Recognition of SixA by a helical minibinder

A loop phenylalanine offers an aromatic ring amid the many charged side chains of one face of the phosphohistidine phosphatase SixA. That face is the target of the 81-residue minibinder examined here. All structures and effects on binding are computed from a model of the interface, and none is measured.

The target sequence is: MRLYLMQHGKAKPKEVDPERNLSEEGVKEVERVAAFLEKAGIRVERIYHSGKRRAEQTAEIVAKHLGVEAKMAEGLDPLADIGIWAERLEKLDEDVMLVGHLPHLSRLANYLLSGNPDLDAVAFTFGGVVCLEREERKWRLLWAVRPEIVV

The starting binder sequence is: SQEEVLAAFKKFVKGVKNKYLKQELEHVAEQVGKFLAENPGLSEKEVMKILEGSVKDVAEELGQDPAKALKALKKEFKKLQ

In silico complex, binder last:
């Protein structure tokens, strides 16, 4: 199975926008990445997000491009217990995308790859996507894309 | 000036040790800079309050002590006075 970990796009500070909607730049960057994923033929069965507005907006943009539903799920907040999704992912055989936050996404990725959530080997950025693959209970990093390398 | 306040904030961000807090605060500097360009009438005090509020919000969300971060930021702001 393939797992796509996406950090939400650039968002406005709470003092500028109380709901912390994506900034104009954040929307444009997420649109570029989503269009790239669509053209690359990336397919997922579901997109999950934390429920925070910036993650929801990001997930909705990608969902529109990939022709799938975005849905809120627990365990995707910035400080969520990585065990929640690590356990769920052991039981999933379908490809999924998680739209979330740091440090959670980084700790989850490093845990799956190495057993050490604090390894700090996988760098995330706003609107970036990291693709992991599980084969025979072993996780590998397949690729990572960032808004600045897609046109 | 608004530019001097923002520059002091960026200097504070360079000193932040927690990498996730630092990344979020670098983004805050960028977004507040765009906001200030659209709102040239904001005073230095108003800009400082926006930046201080943003530091508090981001630090709390990441489980970091907002009082320590705010103390360091206010030190940089004092250098402007």
């Amino acid at each position: 199975m393939r797992l796509y970990l996406m950090q939400h796009g650039k968002a406005k500070p709470k003092e500028v926008d109380p709901e912390r909607n994506l900034s104009e730049e954040g929307v444009k960057e997420v649109e570029r990445v989503a269009a790239f994923l669509e053209k690359a033929g990336i397919r997922v069965e579901r997109i999950y997000h934390s429920g925070k507005r910036r993650a929801e907006q990001t997930a909705e943009i990608v969902a529109k491009h990939l022709g799938v539903e975005a849905k809120m799920a627990e365990g995707l907040d910035p400080l969520a217990d990585i065990g929640i999704w690590a356990e769920r992912l052991e039981k999933l055989d379908e490809d999924v995308m998680l739209v979330g936050h740091l440090p959670h996404l980084s700790r989850l990725a490093n845990y799956l790859l190495s057993g050490n959530p604090d390894l700090d080997a996988v760098a995330f950025t706003f609107g970036g996507v990291v693709c992991l693959e599980r084969e025979e209970r072993k996780w590998r990093l397949l690729w990572a894309v960032r808004p600045e390398i897609v046109v | 000036s608004q530019e001097e306040v923002l520059a002091a904030f960026k200097k504070f961000v360079k000193g932040v040790k927690n990498k996730y807090l630092k990344q979020e605060l670098e983004h805050v500097a960028e977004q507040v800079g765009k906001f200030l360009a659209e709102n040239p009438g904001l005073s230095e005090k108003e800009v400082m309050k926006i930046l201080e509020g943003s530091v508090k919000d981001v630090a709390e969300e990441l489980g970091q002590d907002p009082a320590k971060a705010l103390k360091a930021l206010k030190k940089e702001f004092k250098k402007l006075q």

The binder meets SixA with its second and third helices. Each design mutates the baseline, the best binder so far, and is compared with it.

The first design combines Y20F and G63Y. Binder Tyr20, in the second helix, rests against target Leu102 and Pro103, while Gly63, in a binder loop, grazes target Leu79. After these mutations, the binder is predicted to hold the target far more loosely, and the starting sequence remains the baseline. No reliable pose emerges. The lost hydroxyl may matter, or the loop may need the flexibility of glycine, but the two effects cannot be separated.

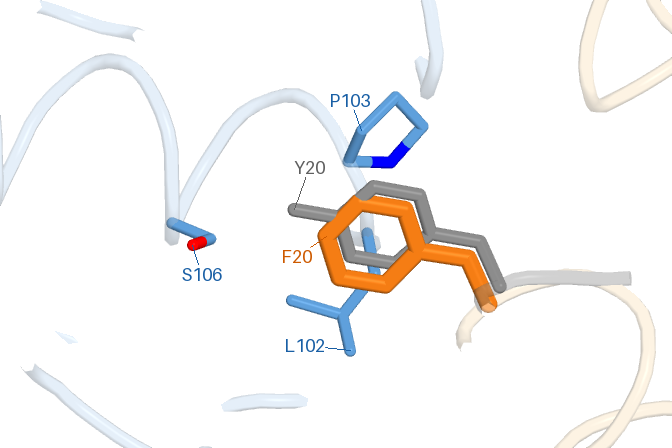
Y20F is shown with the old side chain in gray, the new one in orange, and target Leu102, Pro103 and Ser106 in blue. The close-ups each come from a single predicted structure, whose polar contacts are dashed; only those that persist from model to model count as bonds in the text.

Q23M replaces a second-helix glutamine that only brushes target Leu102. In the model, it renders the binder stickier toward the target, and the design becomes the baseline. Met23 lies against target Leu102, Thr125 and Phe126. A flexible, nonpolar side chain probably covers this largely hydrophobic patch better than an amide, which is costly to withdraw from water.

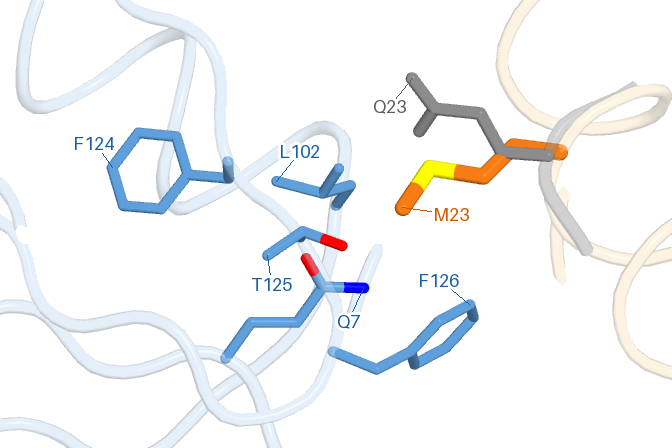
Q23M is shown with target Gln7, Leu102, Phe124, Thr125 and Phe126.

The next design pairs H27N with K45E. Binder His27 contacts target Lys10, Ala11 and Phe126 and hydrogen bonds to the Ala11 backbone; binder Lys45, in the third helix, has no lasting partner on SixA. The pair appears to improve predicted binding, and both mutations are carried forward. Asn27 keeps the hydrogen bond and the packing against target Lys10 and Phe126, while Glu45 stays off the interface. Elsewhere, binder Ser54 gains a hydrogen bond to target Glu15, and salt bridges to target Lys14 and Lys52 disappear. This mixed exchange does not clearly explain the gain.

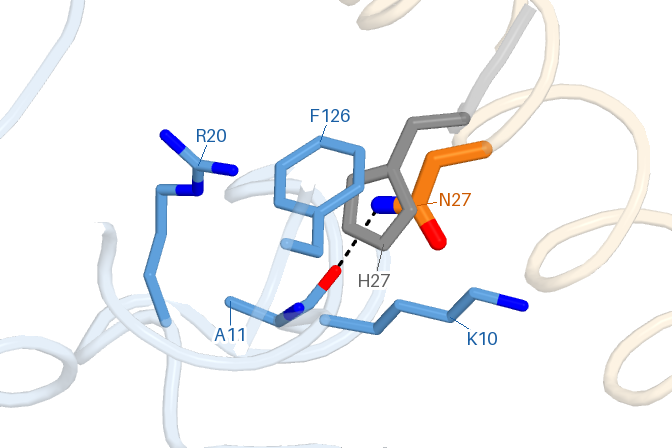
H27N is shown with target Lys10, Ala11, Arg20 and Phe126.

E24K and I50E alter both contact helices. Binder Glu24 lies against target Phe126, and binder Ile50 against target Glu15. All told, the variant is predicted to bind far more weakly and is set aside. Lys24 only skims target Leu102 and Phe126, while Glu50 stays against target Glu15. Repulsion is plausible at both sites, since one mutation brings two acids together and the other puts a positive charge in the vicinity of target Arg20.

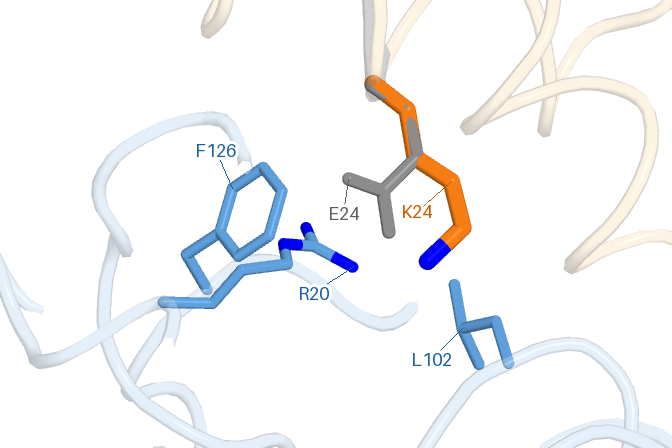
E24K is shown with target Arg20, Leu102 and Phe126.

I50Y and L62N both fall in the binder's third helix, where Ile50 meets target Glu15 and Leu62 lightly touches target Leu79, Leu102 and Pro103. With these mutations, the binder is expected to grip far more loosely, so the baseline stands. Both new residues keep their predecessors' partners, and polar contacts even appear elsewhere, so the contacts do not account for the loss. Asparagine may be poorly suited to such nonpolar neighbors, although the bulkier tyrosine could also be responsible.

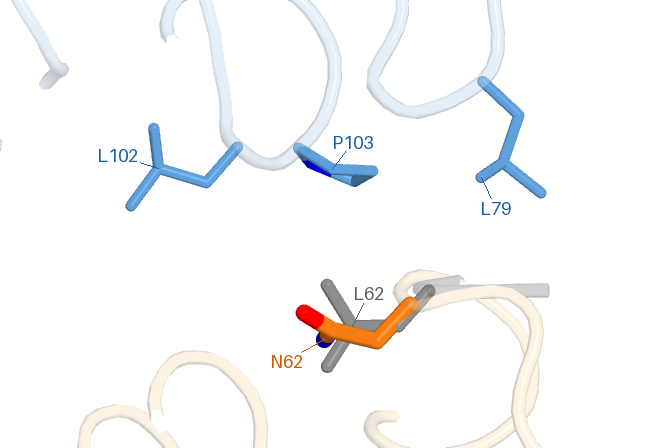
L62N is shown with target Leu79, Leu102 and Pro103.

Q31E and S54E add two acids. Binder Gln31 sits against target Pro13, and binder Ser54 hydrogen bonds to target Glu15. The pair leaves the modelled binder about as sticky as before and is not kept. Glu31 adds contact with target Ser23, while Glu54 meets target Pro13 and Glu15 and hydrogen bonds to the backbone of target Lys14 and Glu15. However, binder Asn27 leaves target Phe126, and binder Glu30 loses its salt bridge to target Lys10. Gains and losses may cancel.

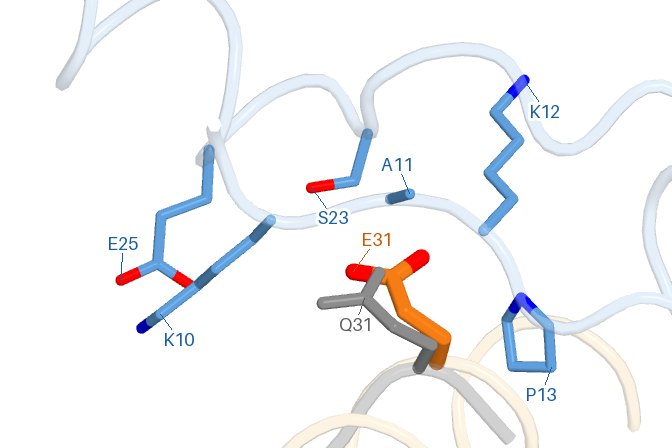
Q31E is shown with target Lys10, Ala11, Lys12, Pro13, Ser23 and Glu25.

F35Q removes a second-helix ring that leans on target Val16. It appears to have little effect on predicted binding, and the baseline is unchanged. Gln35 reaches the same valine, which suggests that this contact does not require an aromatic side chain.

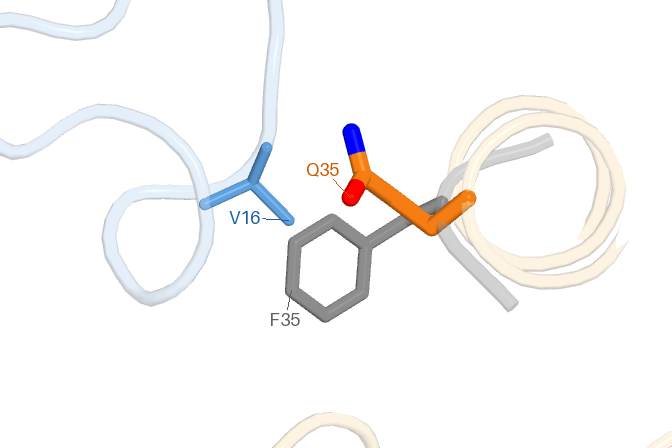
F35Q is shown with target Val16.

I50A and E61N shorten two third-helix side chains. Binder Ile50 touches target Glu15, and binder Glu61 forms salt bridges with target Arg20 and Arg54. Overall, the variant is computed to bind more weakly and is dropped. Ala50 still meets target Glu15, but Asn61 makes only glancing contacts. Losing the charge that pairs with both arginines is the likeliest cause, though the alanine may contribute.

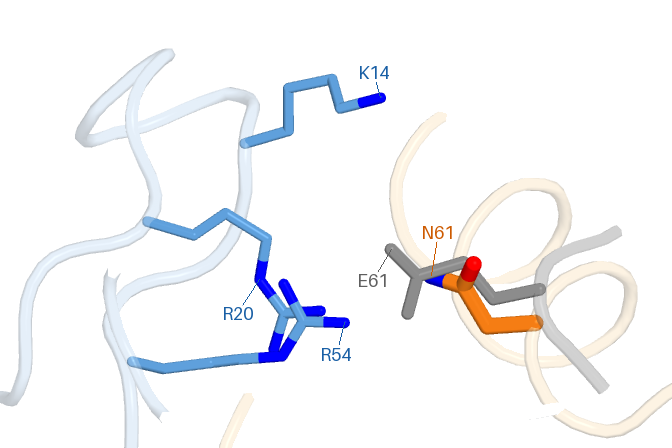
E61N is shown with target Lys14, Arg20 and Arg54.

K34V comes together with P66A. Binder Lys34, in the second helix, by now only grazes target Glu25, and binder Pro66, in the fourth helix, makes no persistent contact. After these mutations, the binder is predicted to hold on more tightly, and this design becomes the baseline. Neither new residue steadily touches SixA. Instead, binder Glu24 gains a salt bridge to target Arg20, binder Gln31 a hydrogen bond to target Ser23, and binder Asp57 packing against target Lys14, while binder Asn27 parts from target Lys10. The benefit is presumably indirect, perhaps through the way the helices settle, and cannot be assigned to either mutation.

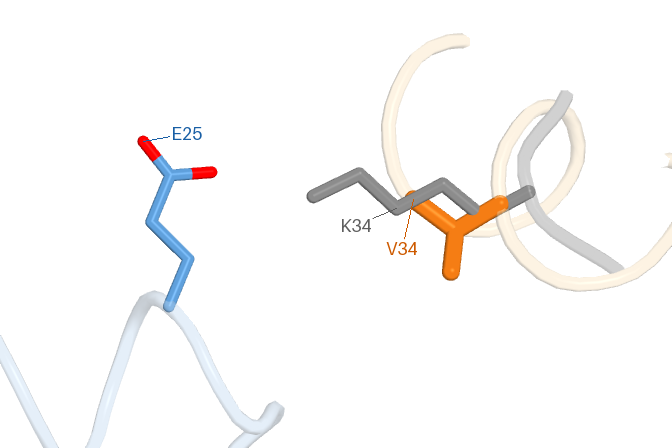
K34V is shown with target Glu25.

V32Q and L62P change two lightly engaged residues. Binder Val32 brushes target Pro13 and Val16, and binder Leu62 brushes target Pro78, Leu79, Leu102 and Pro103. By prediction, the pair makes the binder far less sticky, and it is discarded. The model cannot place the variant with confidence. Proline lacks the backbone hydrogen used in helical bonding, and glutamine may upset nonpolar packing, so the binder's own fold may suffer.

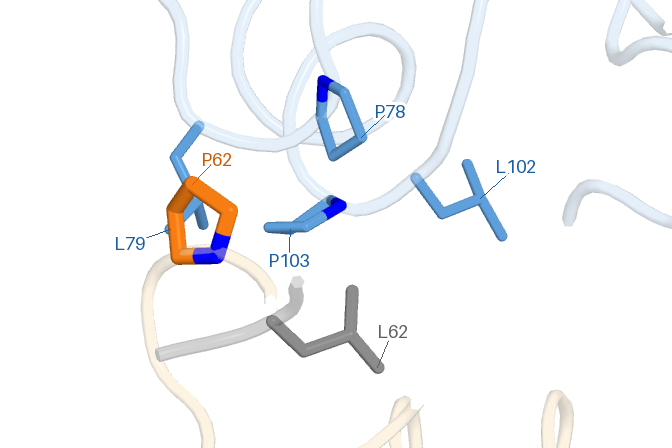
L62P is laid onto the baseline's pose beside target Pro78, Leu79, Leu102 and Pro103.

Y20N and L62N affect one shared patch: binder Tyr20 rests on target Leu102 and Pro103, and binder Leu62 borders them. The mutations appear to impair predicted binding severely, and neither is retained. Again there is no trustworthy pose to inspect. Small amides would probably cover this hydrophobic surface poorly, in keeping with the earlier design containing L62N.

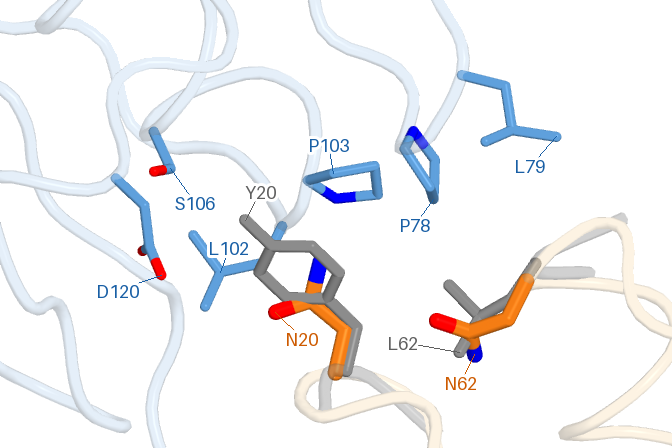
Y20N and L62N are laid onto the baseline's pose near target Pro78, Leu79, Leu102 and Pro103.

E24H and E61D replace two binder acids that share target Arg20. Glu24 also lies against target Phe126, while Glu61 also pairs with target Arg54 and touches target Pro78. Taken together, the mutations give far weaker computed binding, and the baseline stays. His24 hydrogen bonds to the backbone of target Leu102 and meets target Pro103, whereas Asp61 merely skims target Leu79. Neither forms a salt bridge. Aspartate keeps the charge of glutamate but is one carbon shorter, so reach seems to matter as well.

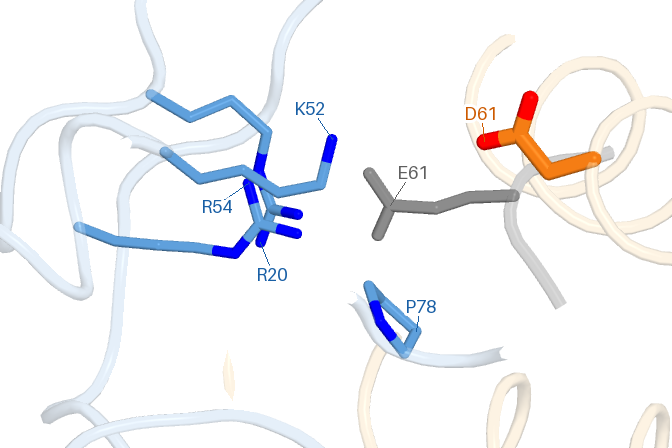
E61D is shown with target Arg20, Lys52, Arg54 and Pro78.

M23R and E30L lie along the second helix. Binder Met23 covers target Leu102, Thr125 and Phe126, and binder Glu30 pairs with target Lys10 while lying near the like charge of target Glu25. After both changes, the predicted hold is far looser, and the design is set aside. The binder shifts, Arg23 takes target Asp120 as a salt-bridge partner in place of binder Lys19, and Leu30 has no steady contact. The new ion pair apparently cannot repay the lost nonpolar packing and original bridges.

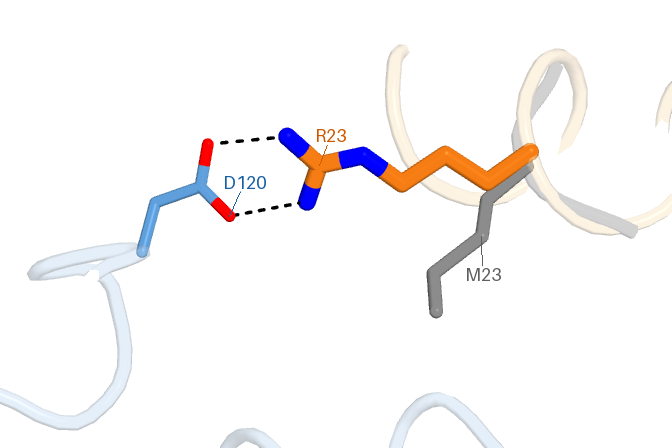
M23R is shown with target Asp120, with the old binder laid onto the new pose.

G53A adds a methyl group at a third-helix position that scarcely reaches target Glu15. In the model, the binder is left about equally sticky, and glycine is retained. Ala53 now sits against target Glu15, while binder Gln31 loses its hydrogen bond to target Ser23. There seems to be room for alanine but little to gain from it.

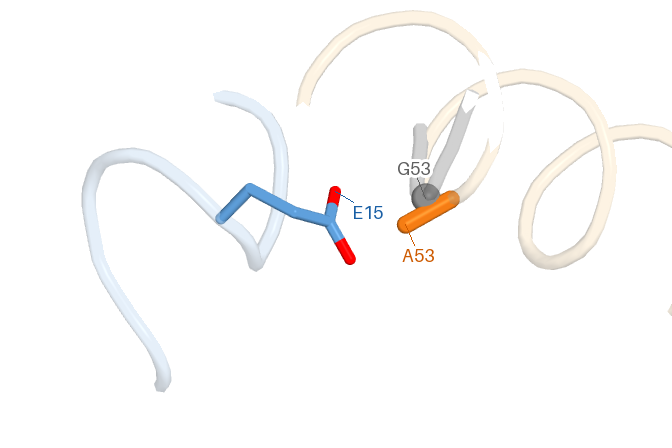
G53A is shown with target Glu15.

E61S and L62E move an acid one place along the binder. Glu61 bridges target Arg20 and Arg54, and Leu62 borders the nonpolar patch around target Leu79 and Pro103. The pair appears to weaken predicted binding greatly and is not adopted. Both new residues make only faint contacts, the pose changes, and binder Tyr20 and Met23 lose part of their packing. The relocated acid probably faces nonpolar surface and cannot serve the arginines.

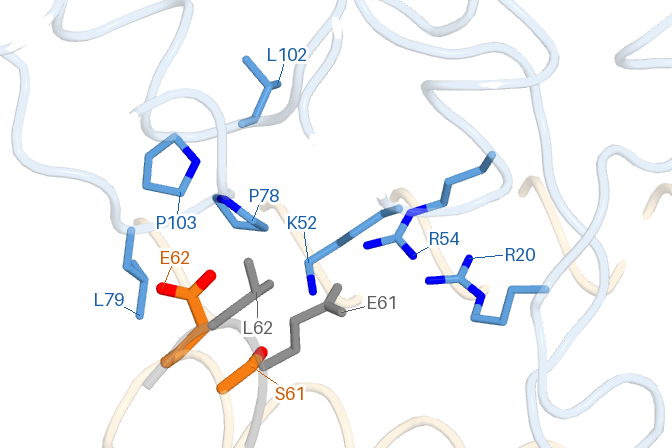
E61S and L62E are shown with target Arg20, Lys52, Arg54, Pro78, Leu79, Leu102 and Pro103.

K19R exchanges one basic residue for another in the second helix, where binder Lys19 forms a salt bridge with target Asp120. On balance, the variant is predicted to bind more weakly, so lysine stays. Arg19 keeps the bridge. The hydrogen bond from binder Gln31 to target Ser23 is lost, but G53A loses it without evident cost, so the contacts leave this result unexplained.

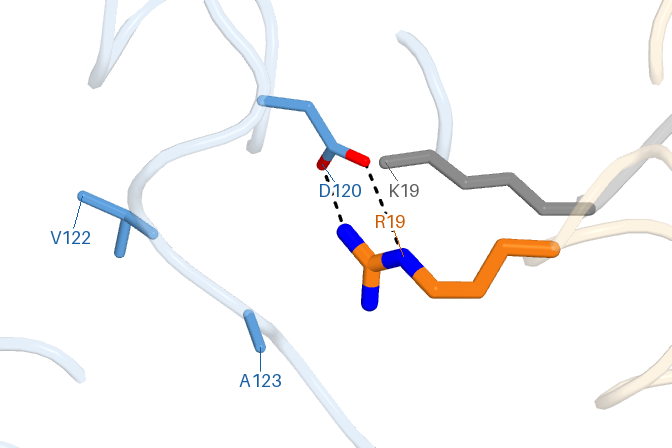
K19R is shown with target Asp120, Val122 and Ala123.

Y20M and V28I change two packing residues. Binder Tyr20 lies on target Leu102 and Pro103, and binder Val28 on target Pro13. After these mutations, the binder is expected to hold on far more loosely, and the baseline stands. In a displaced pose, Met20 keeps only target Pro103, Ile28 has no lasting contact, and binder Met23 leaves target Thr125 and Phe126. Both replacements are nonpolar, which suggests that shape matters at one or both positions.

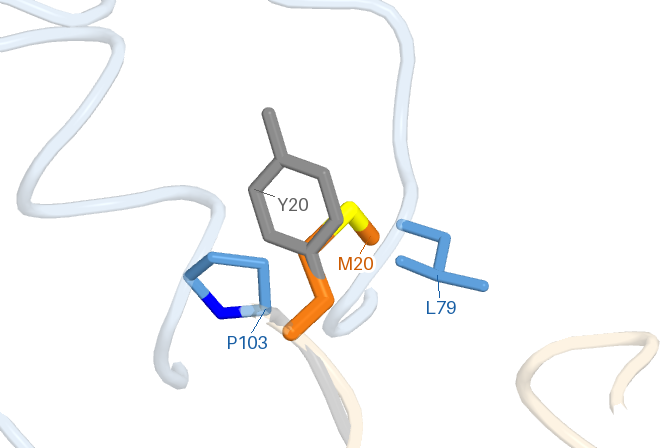
Y20M is shown with target Leu79 and Pro103, with the old binder laid onto the new pose.

The best design carries Q23M, H27N, K34V, K45E and P66A. Its interface is modelled with confidence, and its predicted binding is far better than that of the starting binder.

Its sequence is: SQEEVLAAFKKFVKGVKNKYLKMELENVAEQVGVFLAENPGLSEEEVMKILEGSVKDVAEELGQDAAKALKALKKEFKKLQ

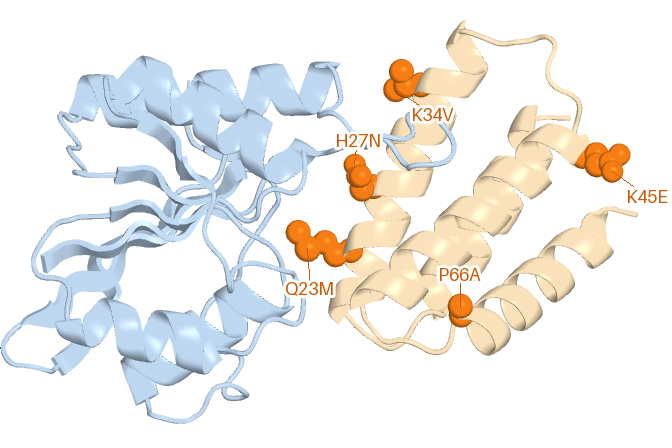
The final complex is shown with SixA in pale blue, the binder in pale orange, and side chains that differ from the start as orange spheres.

The predictions favor a binder that covers the nonpolar patch of SixA and pairs with the charges around it. Methionine at binder position 23, against target Leu102, Thr125 and Phe126, is the one improvement traced to a single mutation. Binder Tyr20 and Leu62 adjoin the same patch, and every design replacing either fares far worse, though always with a second mutation present. Full-length glutamates are favored at binder positions 24 and 61, both reaching target Arg20 and the latter also target Arg54, and lysine is preferred to arginine at position 19, opposite target Asp120. Binder Asn27 supplies a hydrogen bond to the target Ala11 backbone, binder Val28 rests on target Pro13, and binder Glu30 and Asp57 pair with target Lys10 and Lys14, respectively.

Binder positions 31, 35, 53 and 54 tolerate the substitutions tried. The predictions argue against polar residues or proline at position 62, against shortening or removing the acids that meet the arginines, and against trading established nonpolar packing for a new salt bridge.